The target is a PIN domain-containing protein from Alphaproteobacteria, possibly a single domain of it, and the binder is a nanobody.

Target sequence: MKALDHLTLEQLEKDVWPDPNCTSHVVTTCHQLRKKRIGDFCVEDLRIMLSQSIGVQYLLPKAIEILRENPFAEGDFFEGDLLVAVSRHPENASLLASQDRDHLRIACVTAVKSRDPTLRGSDLSLVESLIRKLDGNTCK

Starting nanobody, numbered sequentially along its chain: DVQLQESGGGLVQAGGSLRLSCAASGSTISNYYVGWWRQAPGKEREFVARIRIDGKTKLADSVKGRFTISIDSAENTLALQMNRLKPEDTAVYYCFAYDYNEYWGQGTQVTVSS

The two are predicted to dock like this:
């Protein structure tokens, strides 16, 4: 992962997006982040791109390393918004190597077991659903 | 903010086709991550298909080769073309859009009789 930190998603994916025709903040931000070195991504950069399923192969492992240390890592919105963004797309879990899959599962379980009041309602349900997806072969 | 309204659901025989539409208002649909999820009775909501803001699509394995997702920019609509329908495709189909917030339609019922 550190060996790729000097590269942008445009370089890694060999896919240069045409200039956007819209003024949406999300679209503009995602276009800008395509040109940023992935080693320079902050939590919010990871959150927005992963919420849009962009750069997942390279960015999801980076997010998991952050979530290992703090499942409630915060971008611009709320404590735990990175984990929620990852949990919104359980279909991306199949892209993970087994070690990262295990690390993500542990982070999700830690967040749920903490009973932190910031993780509730639909956000809690997303994380619980991701645990079930990651547990695919759960004994019993 | 965007508002979503699904249409096109109904009853169809196995092997048949349906086209779902999701009309967007309040904003341009192509500015959003958009897609379809479905929920059968007694089951969890299940990913069906989505389009990223760069136009790239993904379909669930269970519908690949049978379903097609597209945006009609002129009509500001998201469509799901469903061919060779099977009884297991029976569900309420939800249109969704995402930026910083989630936006969901009300759902439209699809029933596939054997």
């Amino acid at each position: 992962m550190k060996a790729l930190d000097h590269l942008t998603l445009e370089q890694l994916e060999k896919d240069v997006w045409p200039d956007p025709n819209c003024t949406s903040h999300v679209v503009t931000t995602c276009h800008q982040l395509r040109k940023k070195r992935i080693g320079d991504f902050c939590v919010e950069d990871l959150r927005i791109m992963l919420s849009q399923s962009i750069g997942v192969q390279y960015l999801l492992p980076k997010a998991i390393e952050i979530l290992r240390e703090n499942p409630f890592a915060e971008g611009d919105f709320f404590e735990g918004d990175l984990l929620v963004a990852v949990s919104r797309h359980p279909e991306n879990a199949s892209l993970l190597a087994s070690q990262d899959r295990d690390h993500l599962r542990i982070a999700c379980v830690t967040a749920v077991k903490s009973r932190d009041p910031t993780l509730r309602g639909s956000d809690l349900s997303l994380v619980e659903s991701l645990i079930r997806k990651l547990d695919g072969n759960t004994c019993k | 903010d965007v508002q979503l309204q699904e249409s096109g659901g109904g009853l169809v025989q196995a092997g048949g086709s349906l086209r779902l539409s999701c009309a967007a208002s309040g904003s341009t649909i192509s500015n959003y991550y958009v897609g379809w999820w479905r929920q059968a009775p007694g089951k969890e909501r299940e990913f069906v298909a989505r389009i990223r803001i760069d136009g790239k699509t993904k379909l669930a394995d269970s519908v690949k080769g049978r379903f097609t997702i597209s945006i009609d920019s002129a009509e500001n609509t998201l469509a799901l073309q469903m061919n060779r329908l099977k009884p297991e495709d029976t569900a309420v189909y939800y249109c969704f859009a995402y930026d910083y917030n989630e936006y969901w339609g009300q759902g439209t019922q699809v029933t596939v009789s054997s």

The target's site spans helices and loops. It includes nonpolar residues (Trp17, Val26, Val27, Ile48, Ile54, Phe77), a polar stretch from Ser51 to Ser53, and nearby Arg88, His89 and Glu91.

All structures and binding effects here are computed, not measured. Each step mutates the reference, the best design so far. Mutations always refer to the binder.

## Step 1: K58V and D99N

Do K58V and D99N strengthen predicted binding?

Result: No, it gets weaker. In the reference, CDR2 Lys58 lies against target Glu91, and CDR3 Asp99 against target Val26. The variant docks differently: Val58 has no stable partner and Asn99 only grazes target Arg120. Either lost charge might contribute to the shift. The starting design remains the reference.

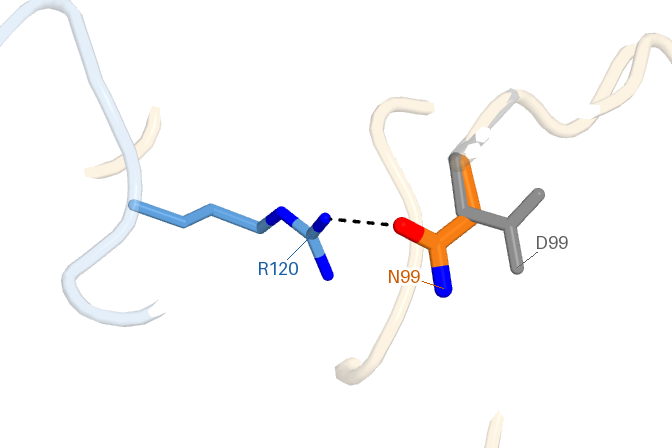
D99N and target Arg120, with the old side chain gray, the new one orange and the target blue. Dashes in these pictures mark polar contacts in a single prediction; a bond that most other predictions lack is treated as absent in the text.

## Step 2: Y33F and Y98E

What do Y33F and Y98E do to predicted binding?

Result: It becomes much stronger. In CDR1, Phe33 keeps the tyrosine's packing against target Gln52, Ser53 and His89, without its hydrogen bond to His89. In CDR3, Tyr98 rests on target Ser51 and Arg88, whereas Glu98 forms a salt bridge with Arg88, a hydrogen bond to His89 and a backbone hydrogen bond with Gln52. Binder Tyr100 loses contact with target Arg47.

A carboxylate plausibly suits this basic, polar patch better than a ring, though neither mutation is tested alone. Both enter the reference.

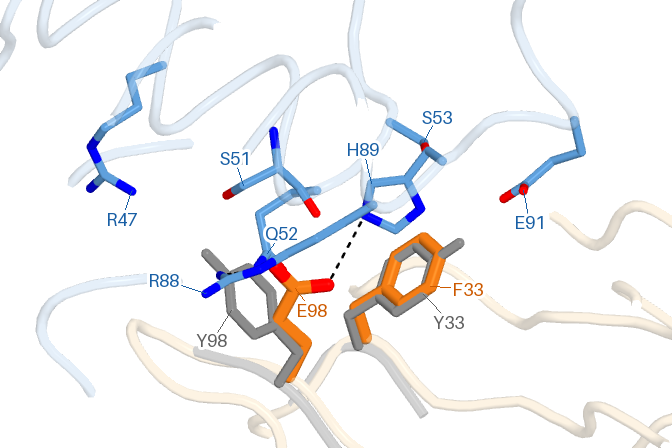
Y33F and Y98E with target Ser51, Gln52, Ser53, Arg88 and His89.

## Step 3: S30T and Y100D

With S30T and Y100D, does predicted affinity rise or fall?

Result: It falls sharply. CDR1 Ser30 only brushes target Cys22, and Thr30 makes no lasting contact. Tyr100 hydrogen-bonds to target His25 and nestles against His25, Val26, Ile48 and Phe77. Asp100 retains Phe77 and gains a salt bridge with target Arg47, which probably cannot repay the lost nonpolar packing. Neither mutation is kept.

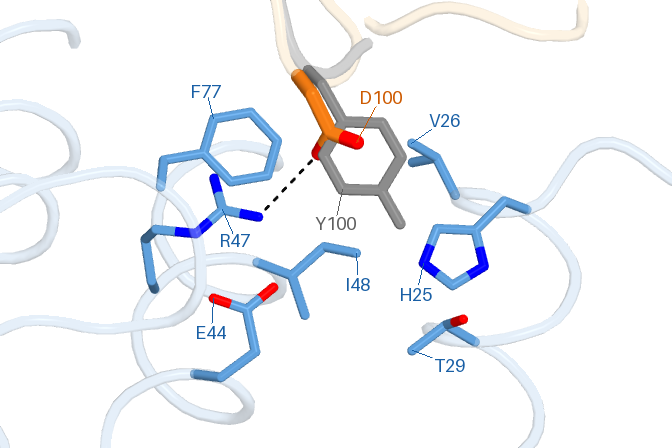
Y100D with target His25, Val26, Arg47, Ile48 and Phe77.

## Step 4: F33M and R50T

Do F33M and R50T tighten modelled binding?

Result: No, it gets much weaker. Of Phe33's target partners, Gln52, Ser53 and His89, Met33 keeps only Gln52. CDR2 Thr50 loses the arginine's faint contact with target Ser53. Binder Tyr100 regains target Arg47, but binder Asn31, Arg52 and Lys58 lose packing against target Cys22, Ser53 and Glu91, respectively, suggesting wider loosening. The reference stays.

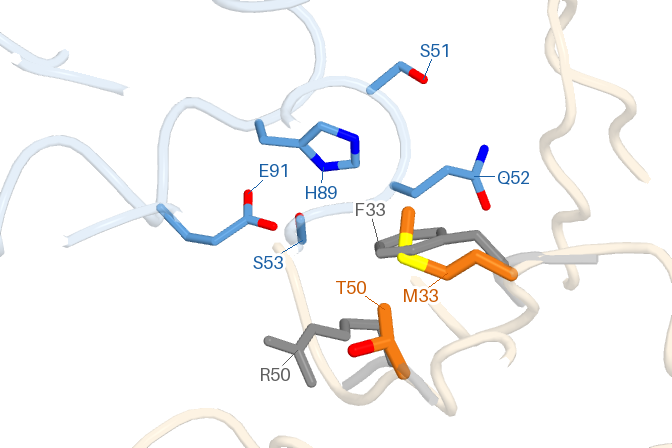
F33M and R50T with target Gln52, Ser53 and His89.

## Step 5: R52K and I53L

How do R52K and I53L affect expected binding?

Result: It becomes much weaker, and no reliable pose emerges. In the reference's CDR2, Arg52 hydrogen-bonds to the backbone of target Ser53 and lies along Ser53 and Ile54. Binder Ile53 fits among target Trp17, Val27, Cys30 and Ile54. The mutations preserve charge and hydrophobicity, so shape may matter: lysine lacks the guanidinium group, and leucine branches differently. Both are dropped.

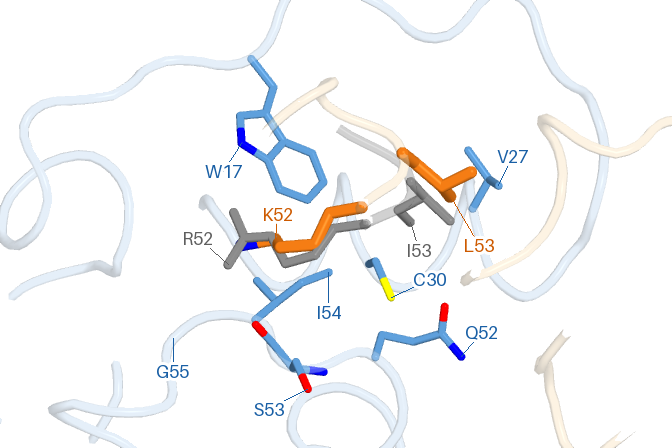
R52K and I53L with target Trp17, Val27, Cys30, Ser53 and Ile54.

## Step 6: R52Y and E102Q

Is the R52Y, E102Q variant predicted to lose or gain affinity?

Result: It loses a great deal, and its placement is uncertain. A tyrosine ring may not reproduce Arg52's reach to the backbone of target Ser53. In CDR3, neutral glutamine cannot maintain Glu102's salt bridge with target Arg88. Either could be responsible, and the reference holds.

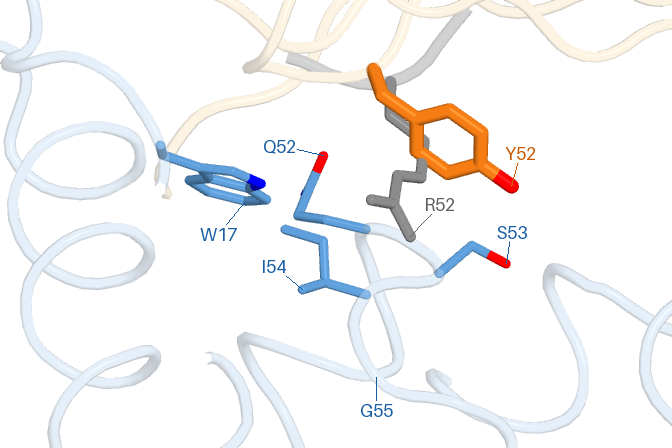
R52Y with target Gln52, Ser53 and Ile54.

## Step 7: R52S and E98V

Do R52S and E98V strengthen computed binding?

Result: No, it weakens greatly, with no dependable pose. Serine is probably too short to replace Arg52 along target Ser53 and Ile54. Valine offers neither Glu98's charge for target Arg88 nor a hydrogen-bonding side chain for His89. Neither mutation carries forward.

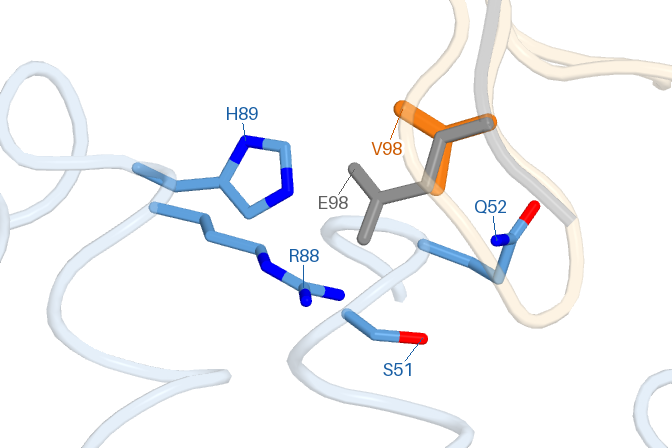
E98V with target Ser51, Gln52, Arg88 and His89.

## Step 8: R50T and Y100L

What consequence do R50T and Y100L have for predicted binding?

Result: It becomes far weaker, and the docking is unresolved. Leucine is nonpolar but lacks Tyr100's broad ring and its hydroxyl, so it may fit poorly between target His25 and Phe77. Arg50 hardly meets target Ser53, so its contacts explain little, yet R50T also accompanies the loss in step 4. The reference stays.

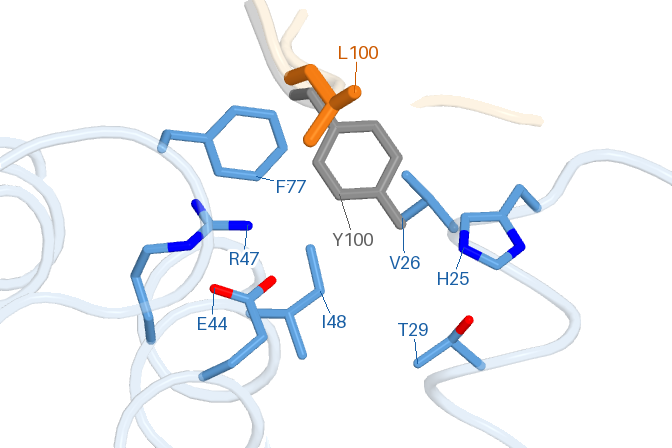
Y100L with target His25, Val26, Ile48 and Phe77.

## Step 9: R52S and Y100I

Do R52S and Y100I raise or lower expected affinity?

Result: They lower it greatly, leaving no trustworthy pose. Serine again replaces the long arginine beside target Ser53, while branched isoleucine replaces the flat ring against target Val26, Ile48 and Phe77. Both may leave gaps, and their effects cannot be separated. Both are discarded.

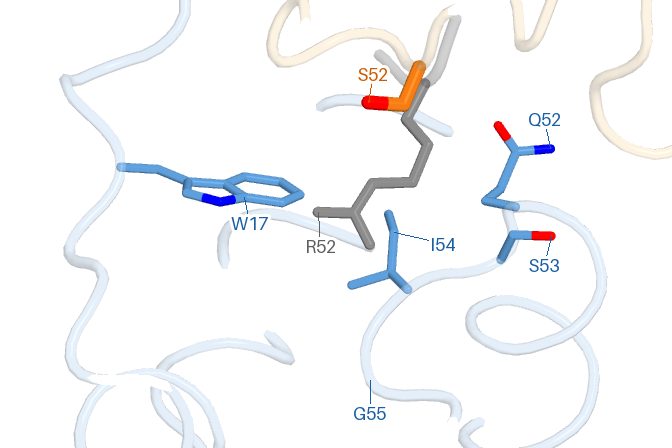
R52S with target Gln52, Ser53 and Ile54.

## Step 10: N31Q and E102K

Do N31Q and E102K improve modelled binding?

Result: No, it gets much weaker, with no settled pose. CDR1 Asn31 rests against target Cys22 and Ser24, and glutamine lengthens it. Lysine puts a positive charge where Glu102 pairs with target Arg88. Repulsion is a plausible cause, though it is not isolated. The reference is unchanged.

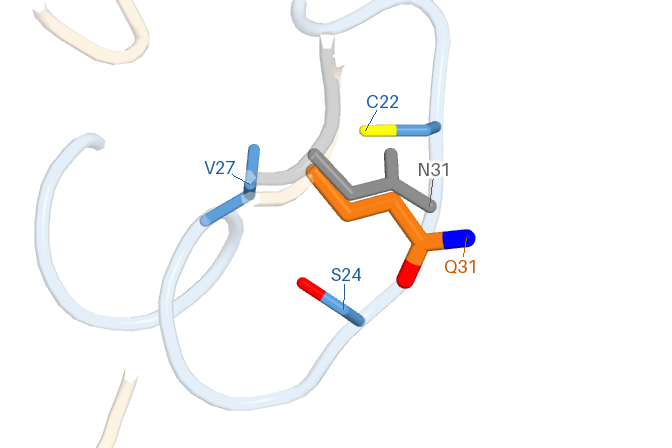
N31Q with target Cys22, Ser24 and Val27.

## Step 11: N31Y and F33L

What effect do N31Y and F33L have on predicted binding?

Result: It becomes stronger. Like the asparagine, Tyr31 sits against target Cys22 and Ser24, perhaps covering more surface. Leu33 keeps the phenylalanine's packing with target Gln52 and His89, gives up Ser53, and gains a backbone hydrogen bond with Gln52. The smaller side chain may let the backbone settle closer. Binder Tyr100 loses contact with target His25, so that contact appears dispensable. The mutations share the credit, and both join the reference.

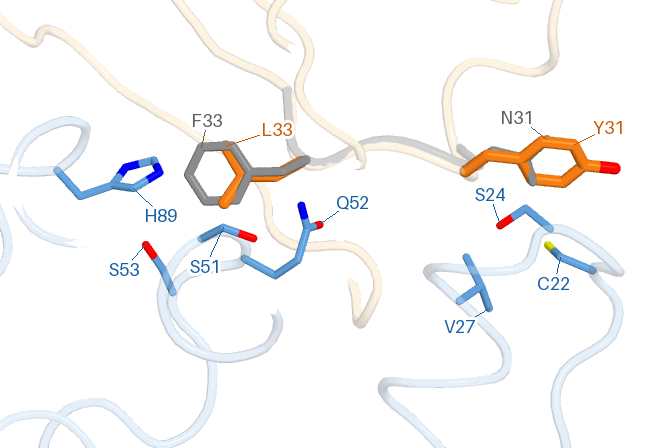
N31Y and F33L with target Cys22, Ser24, Gln52, Ser53 and His89.

## Step 12: Y31F and Y100D

Does the Y31F, Y100D variant lose or gain computed affinity?

Result: It loses heavily and cannot be placed reliably. Phenylalanine removes only the hydroxyl from Tyr31, beside target Cys22 and Ser24. Aspartate replaces Tyr100's ring with a charge next to target Val26, Ile48 and Phe77. Given step 3, Y100D is the likelier cause. Neither is kept.

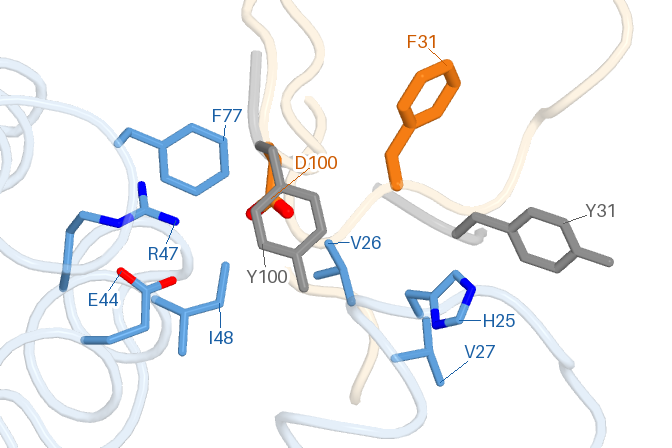
Y31F and Y100D with target Val26, Val27, Ile48 and Phe77.

## Step 13: Y31V and Y32K

Do Y31V and Y32K strengthen expected binding?

Result: No, it gets far weaker, and the pose is uncertain. Valine may cover target Cys22 and Ser24 poorly compared with Tyr31. Binder Tyr32 only skims target Gln52, so its contacts say little about the lysine's effect, though the ring might support CDR1's shape. The reference holds.

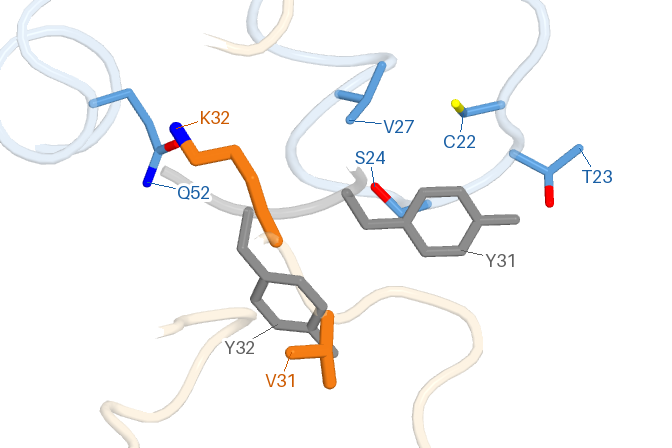
Y31V and Y32K with target Cys22, Ser24 and Gln52.

## Step 14: R52L and E98S

How do R52L and E98S change modelled binding?

Result: It becomes much weaker, with no convincing pose. Leucine's side chain cannot replace Arg52's hydrogen bond to target Ser53. Serine is polar, but uncharged and probably too short to link target Arg88 and His89 as Glu98 does. Both are dropped.

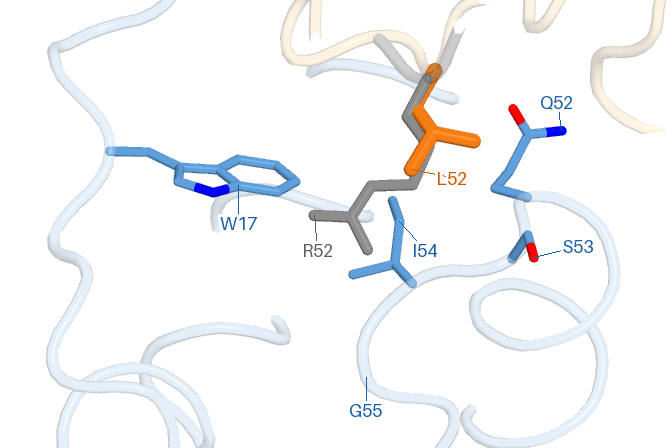
R52L with target Gln52, Ser53 and Ile54.

## Step 15: Y31L and I53S

With Y31L and I53S, is affinity predicted to rise or fall?

Result: It falls sharply, and the binder docks differently. Tyr31's contacts with target Cys22 and Ser24 disappear, as do Ile53's with target Trp17, Val27, Cys30 and Ile54. Leu31 and Ser53 merely graze target Arg120. Small, polar serine plausibly removes a hydrophobic anchor, though Y31L may contribute. The reference stays.

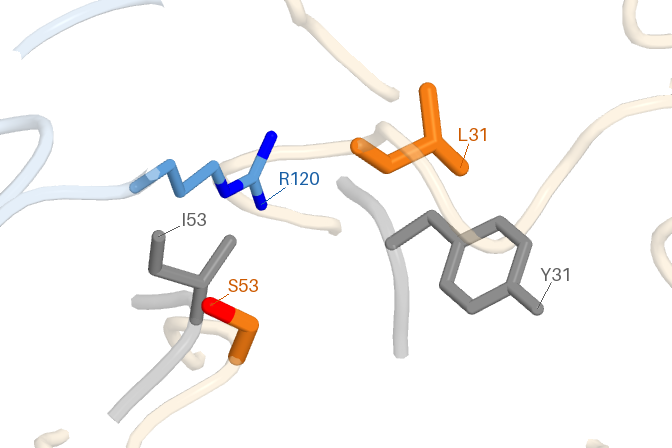
Y31L and I53S with target Arg120.

## What this target wants

The best design comes from step 11 and carries N31Y, Y33L and Y98E relative to the start. Its interface is confidently modelled, and its predicted binding is far stronger than the starting design's.

Final sequence: DVQLQESGGGLVQAGGSLRLSCAASGSTISYYLVGWWRQAPGKEREFVARIRIDGKTKLADSVKGRFTISIDSAENTLALQMNRLKPEDTAVYYCFAEDYNEYWGQGTQVTVSS

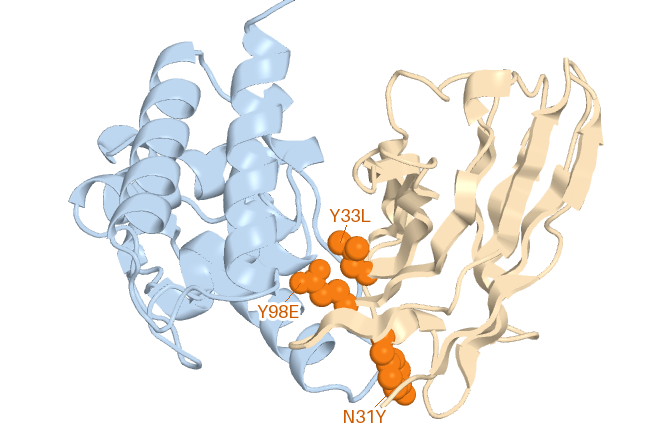
The final complex, with the target pale blue, the binder pale orange and side chains that differ from the start as orange spheres.

Since all mutations come in pairs, single-position preferences are inferences. In CDR3, the predictions favor glutamates at 98 and 102 facing target Arg88, and tyrosine at 100 against target Val26, Ile48 and Phe77. In CDR2, they favor arginine at 52 for the backbone of target Ser53, and isoleucine at 53 for the hydrophobic patch around target Trp17. In CDR1, they favor tyrosine at 31 with leucine at 33, covering target Cys22, Ser24, Gln52 and His89.

Binder Trp37, Glu44, Phe47 and Lys56 also meet the target, at Pro90, Arg132, Glu91 and Asp15, respectively, but are never varied.

The predictions argue against removing or reversing the negative charges near target Arg88, trading binder Tyr100 for an acidic or aliphatic residue, making position 53 small and polar, or replacing Arg52, even with lysine.